Engineer: A loop phenylalanine, one of an adjacent pair, marks this site on a bacterial glutathione S-transferase.

The target is: MKLHYVVGSPNCRKVHCVINHLNLDVEFAYLDFFNGDLEKEEFLNINPNKKVPALSDGSFQLWESNAIMQYLADTAPENSLYPKNPQVRADIARWQYWELAHYNQALGTVAFESVLKPKFNIGESNQSLIDNGVENLAVYAAVLDAHLSKRDFLVGNQVTLADYSLICIEAFKDAIPFDWSDYKNLNAYYQRISSQPQWQDTAPVSPEAVGHVPEIA

The starting minibinder is: MKLRDVPRADQRIFYKPFTGIDDSDDEDDDLQAMVNLSNPEEFPRAVRRARENDEDSDESPEEAVRRHRREALDFFNLLFGGNYRSDDDR

Modelled complex:
């Protein structure tokens, strides 16, 4: 199996966490975004969306990070990341969809308008979009904080795919103008997951391949 | 909160692919690579970096700035899985 990977991509790191946790035999094909590697015909035949991660398993090709995470977990012996119980799997999947469709979108909108636009002079920041994104983040952070008030993990008593899907975007939470201090259970959760070796071992740690190693709080 | 308040390793991963700089041990070089390309005083540095990334191009400084903005936008969209657009894409 081969995973097409751009270092620093949170979506690639989601899949990396599964590979590392389950000790899967997967080759990483590192792509250089700025060298146009995602535009090459060889890669377009794997993922027509020009995005990463993308998995090749012989003739089987799969994109969407959450789908790749589920596929890889199911190729391994029975495990706690993606248990066979249908109710547990549904619970994991709803957090993965919720993160991607709601939490990531609110955070990404605020980051784009308040950070990326000024940094690269791409246009004037849209204050209405920032205000709406901040308001949505407050709702979503409160949902997470309340859920975590009596739980150490999103689902059950161990790390699952849900936790790896959520934690990878957390590395960007402090880049935006949002006050996280009121969400004490959520903050404790981030510290709990980020302190685990299974997470820390997925940091981009090859200076020769990528230059820098990100520190994830 | 500023972008500088993100853990420096995360900022370096976010920035380094934008610039094509191969000196991973120098935090100040990564920050300099992300300077405001609309500032004329910074054009010579931006033109040098653009030429290092595309040696066969007759690209003007203004074209290099537009290309770097497009690349930054496209990379941000890759990281967040989004379709964010500049005002110029309206």
């Amino acid at each position: 199996m081969k995973l097409h990977y751009v270092v620093g991509s949170p979506n690639c790191r989601k899949v990396h966490c599964v590979i590392n946790h389950l000790n899967l035999d997967v080759e990483f094909a590192y792509l250089d975004f700025f060298n146009g590697d995602l535009e090459k015909e060889e890669f377009l035949n794997i993922n027509p969306n020009k995005k990463v991660p993308a998995l090749s398993d012989g003739s089987f090709q799969l994109w969407e990070s959450n789908a790749i995470m589920q596929y890889l977990a199911d190729t391994a012996p029975e495990n706690s990341l993606y248990p066979k119980n249908p109710q547990v799997r549904a619970d994991i999947a709803r957090w993965q969809y919720w993160e991607l469709a709601h939490y990531n979108q609110a955070l990404g909108t605020v980051a784009f308008e308040s950070v990326l636009k000024p940094k690269f002079n791409i246009g004037e920041s849209n204050q209405s979009l920032i205000d709406n994104g901040v308001e949505n983040l407050a709702v979503y952070a409160a949902v997470l904080d309340a859920h975590l008030s009596k739980r150490d993990f999103l689902v059950g008593n161990q790390v699952t795919l849900a936790d790896y899907s959520l934690i990878c975007i957390e590395a960007f939470k402090d880049a935006i103008p949002f006050d996280w201090s009121d969400y004490k259970n959520l903050n404790a959760y981030y510290q709990r997951i980020s302190s685990q070796p299974q997470w820390q071992d997925t940091a981009p740690v090859s200076p020769e391949a990528v230059g820098h190693v990100p520190e994830i709080a | 909160m500023k972008l500088r308040d993100v853990p420096r390793a995360d900022q370096r991963i976010f920035y380094k692919p934008f610039t094509g700089i191969d000196d991973s041990d120098d935090e100040d070089d990564d920050l300099q690579a992300m300077v405001n390309l609309s500032n004329p005083e910074e054009f010579p540095r931006a033109v040098r970096r653009a030429r290092e990334n595309d040696e066969d191009s007759d690209e003007s400084p203004e074209e290099a700035v537009r290309r770097h903005r497009r690349e930054a936008l496209d990379f941000f969209n890759l990281l967040f899985g989004g379709n964010y657009r500049s005002d110029d894409d309206r």

What covers that ring?

Analyst: That is target F34, met by binder E71 and F75. Further along the binder's fourth helix, F76, L78 and F80 cover other hydrophobic patches. The structures are computed, and every effect on binding is judged from a model's assessment of the interface rather than measured.

Engineer: What about the binder changes I13Q/D26N, where neither original residue keeps a contact?

Analyst: By the model, binding is about as likely, so the start remains the running best. The binder repositions, but Q13 only grazes target P204 and V205, and N26 finds no partner.

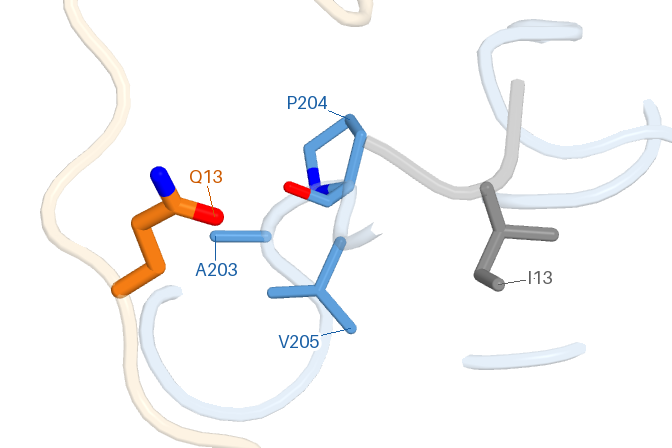
I13Q near target P204 and V205, with the old binder overlaid on the new pose, old side chain gray, new orange and target blue. These views use one predicted model apiece and draw its polar contacts as dashes; the text goes by what most predictions agree on, which may be fewer bonds.

Engineer: And P17I/T19Y/P44D, also at positions without lasting contacts?

Analyst: This design is far more likely to bind, by the model, and becomes the running best. In an altered pose, Y19 hydrogen-bonds to target G8's backbone and lies against P204, D44 hydrogen-bonds to target N121, and I17 brushes target V115 and A175. The added anchors probably help, though their contributions cannot be separated.

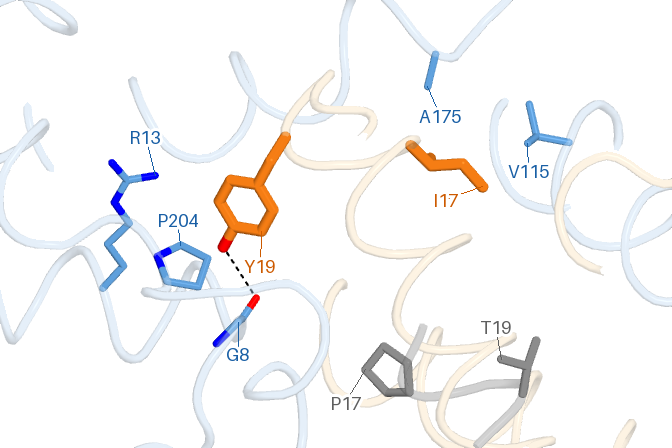
T19Y and P17I near target G8, V115 and P204, with the old binder overlaid on the new pose.

Engineer: F14Y/Y15R/F80L? F14 meets target L116 and F120, Y15 target P207, and F80 target L107, G108, A111 and F172.

Analyst: The model makes binding far less likely. The binder moves, Y14 disengages, and L80 keeps only target F172. A salt bridge from R15 to target E208 apparently cannot replace the lost aromatic packing.

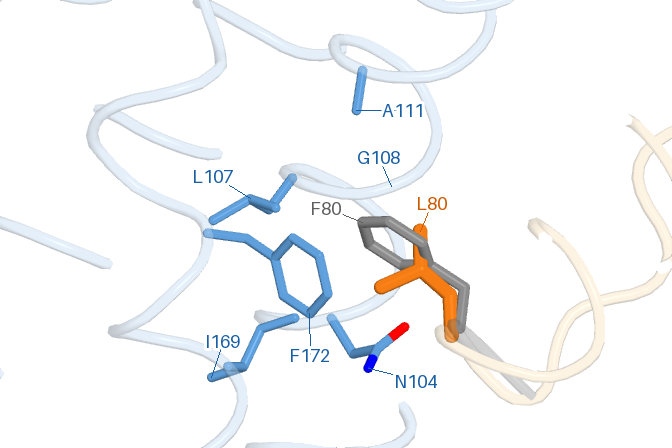
F80L beside target L107, G108 and F172.

Engineer: R12Y/L78F? R12 pairs with target E208, while L78 sits among target V6, F33, L38, K51 and V52.

Analyst: Less likely to bind, by the model. Y12 trades the salt bridge for contact with target P207, and F78 gains no neighbors. The lost charge pair or the extra bulk could be responsible.

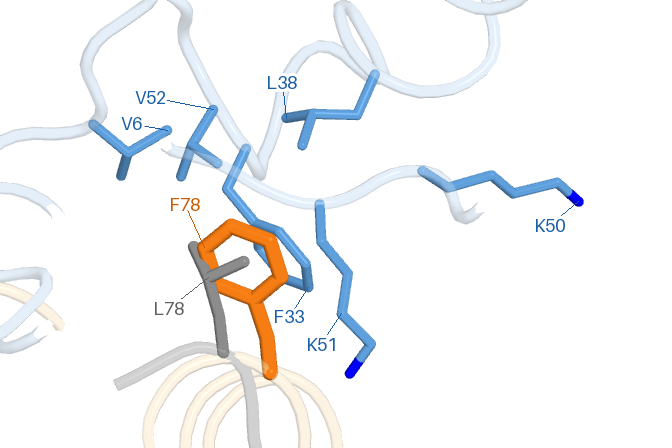
L78F among target V6, F33, L38 and V52.

Engineer: What of D74Y/F75V? D74 skims target F33, and F75 covers both it and target F34.

Analyst: Binding becomes far less likely in the model. Y74 leans on target F33, but V75 holds neither ring, probably because valine is too short.

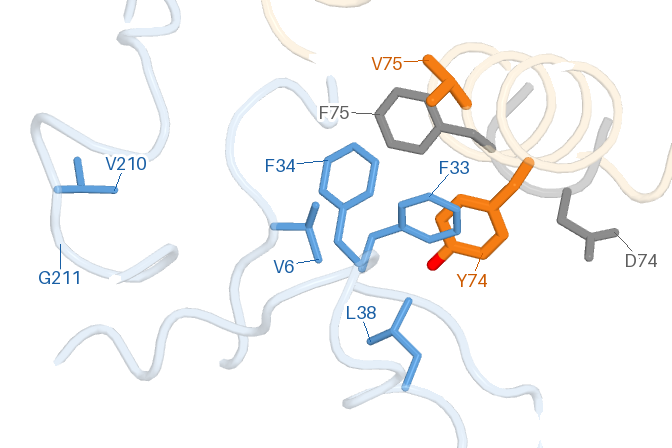
F75V and D74Y beside target F33 and F34.

Engineer: Y19K/P40D? Y19 has its bond to target G8, and P40 rests against target N121.

Analyst: The model rates this less likely to bind. K19 merely brushes target A171, D40 loses contact, and binder D44's hydrogen bond disappears. Losing those anchors plausibly explains it.

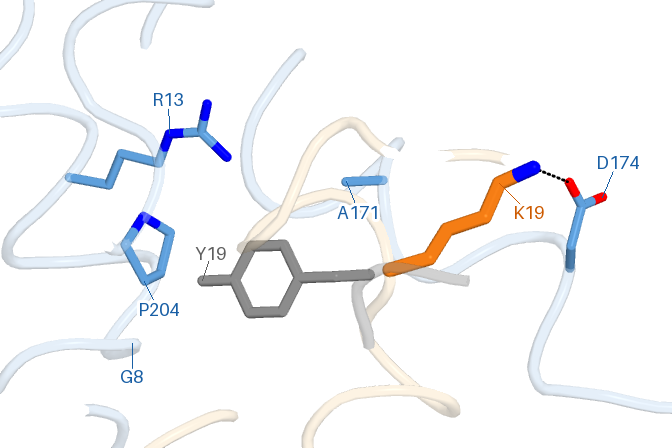
Y19K near target G8, A171 and P204.

Engineer: And D10F/P40G? D10 lightly touches target F120, with P40 again at target N121.

Analyst: More likely to bind, by the model, making this the running best. F10 spans target F34 and F120, while G40 makes backbone-to-backbone hydrogen bonds with target P118 and K119. Hydrophobic cover may help, as may the close approach glycine allows.

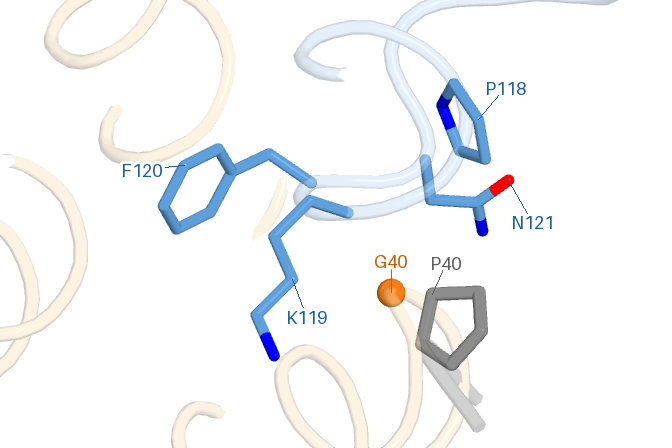
P40G beside target P118, K119 and N121.

Engineer: S38P/L73A? S38 grazes target K119, and L73 contacts target F112.

Analyst: The modelled chance of binding is essentially unchanged, so neither is kept. Both contacts persist, suggesting that leucine's length is dispensable here.

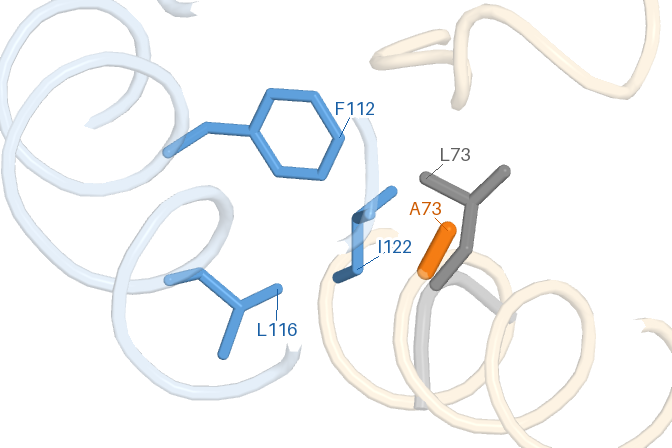
L73A near target F112, L116 and I122.

Engineer: How about Q11V/D23S/F80Y? Q11 meets target F34 and P207, D23 skims target S206, and F80 occupies its hydrophobic pocket.

Analyst: This one is less likely to bind, by the model. V11 reaches target V210 and S23 target P207, but Y80 loses target L107 and A111. A hydroxyl may suit that pocket poorly, though binder Y15 also loses a hydrogen bond to target V7's backbone.

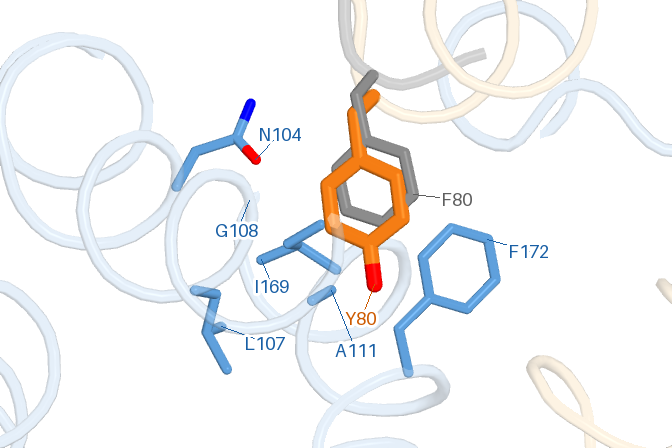
F80Y among target L107, A111, I169 and F172.

Engineer: E71W/L78W? E71 lies against target F34, and L78 in the pocket with target V6 and V52.

Analyst: By the model, binding is less likely. W71 retains target F34, while W78 exchanges target V52 for K50. As with phenylalanine, a ring at 78 may be too bulky, but neither change occurs alone.

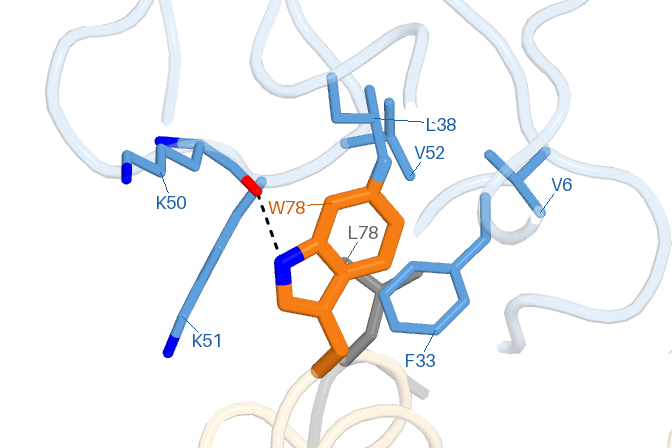
L78W among target F33, K50 and V52.

Engineer: P7F/L73A/Y84E? P7 touches target F34 and L73 target F112. Y84 covers target G108, T109 and F112, hydrogen-bonding to T109's backbone.

Analyst: The design comes out less likely to bind in the model. F7 and A73 keep those partners, but E84 holds none, making the missing tyrosine the likeliest cause.

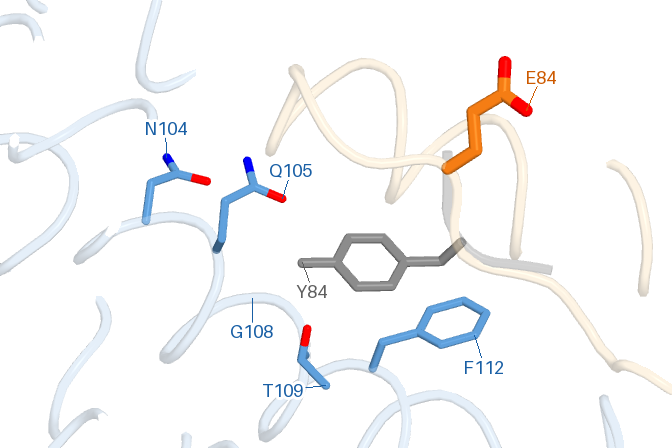
Y84E near target G108, T109 and F112.

Engineer: And S38A/Y84F, changing that tyrosine and the serine grazing target K119?

Analyst: The model finds it less likely to bind. A38 still grazes the lysine, and F84 preserves the ring contacts but loses the bond to target T109. That suggests the hydroxyl matters, although binder E71 also loses target F34.

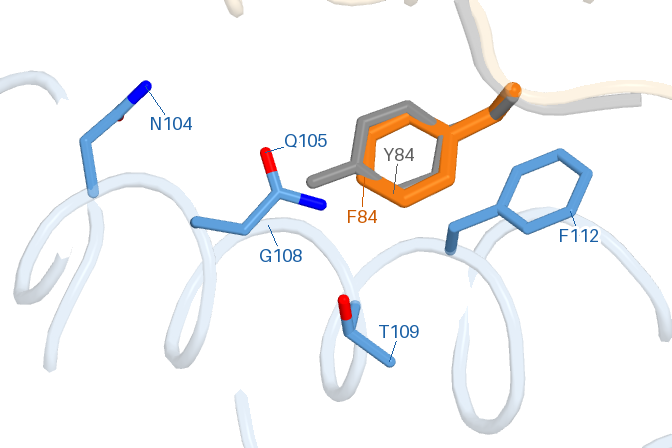
Y84F beside target T109 and F112.

Engineer: F10I/E71I? Both original residues touch target F34, and F10 also reaches target F120.

Analyst: Binding is more likely, by the model, and this becomes the running best. The isoleucines keep the same partners, and binder N77's backbone gains a hydrogen bond to target K51. A compact nonpolar side chain may suit the target ring better than glutamate, though neither change is isolated.

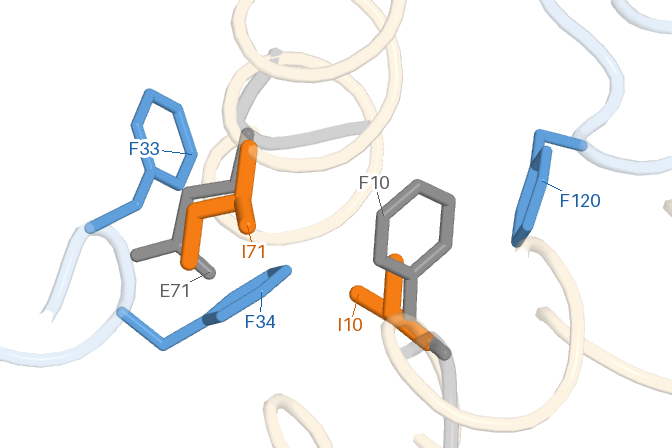
F10I and E71I around target F33, F34 and F120.

Engineer: Q11I/R69I/G82W? Q11 contacts target F34, R69 hydrogen-bonds to target N121's backbone, and G82's backbone bonds to target K51.

Analyst: That is less likely to bind, by the model. I11 adds target V210, and W82 adds a hydrogen bond to target N104. However, I69 lacks arginine's bond and binder Y15 loses its own to target V7, which may outweigh the gains.

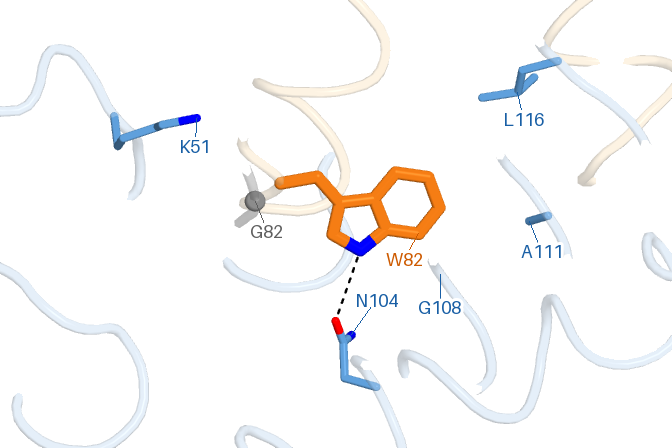
G82W near target K51, N104 and G108.

Engineer: I17L/F43W? I17 rests on target V115 and K119, and F43 on target F120.

Analyst: The model leaves binding about as likely, and the running best stands. L17 keeps only target V115, while W43 still meets target F120, so the larger ring seems to add little.

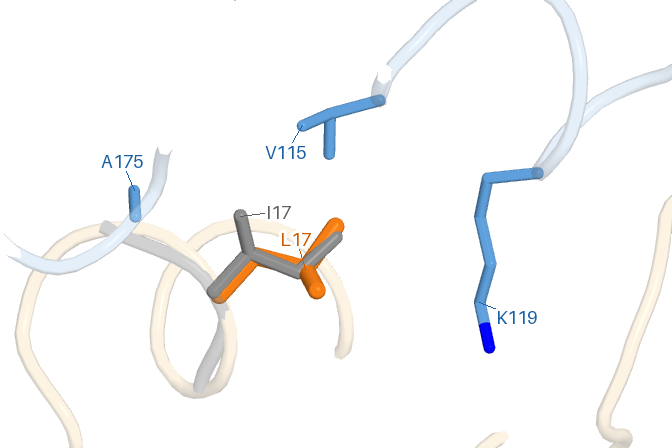
I17L beside target V115 and K119.

Engineer: Which design is best overall?

Analyst: The one carrying D10I/P17I/T19Y/P40G/P44D/E71I. By the model, it is far more likely to bind than the start, and its interface is confidently predicted.

Its sequence is: MKLRDVPRAIQRIFYKIFYGIDDSDDEDDDLQAMVNLSNGEEFDRAVRRARENDEDSDESPEEAVRRHRRIALDFFNLLFGGNYRSDDDR

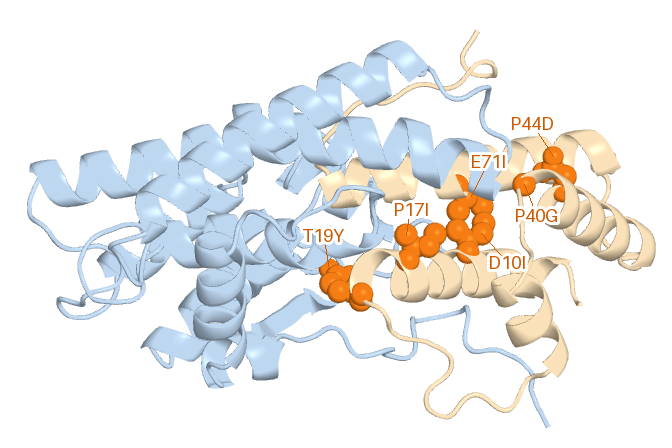
The final complex, with the target pale blue, the binder pale orange and side chains differing from the start as orange spheres.

Engineer: What does this target want from a binder?

Analyst: The predictions favor hydrophobic cover for target F33, F34 and F120, supplied by binder F75, F14 and isoleucines at 10 and 71. They favor leucine at binder 78 in the pocket by target V52, and phenylalanine at 80 between target L107 and F172. Around that core, they favor hydrogen bonds to the target backbone from binder tyrosines 15, 19 and 84 and glycine 40, with binder D44 and R69 holding target N121.

Because the changes come in groups, each preference is an inference. On the binder, the predictions argue against shrinking F75 or F80, enlarging L78, adding a hydroxyl at 14 or 80, and replacing the hydrogen-bonding tyrosines.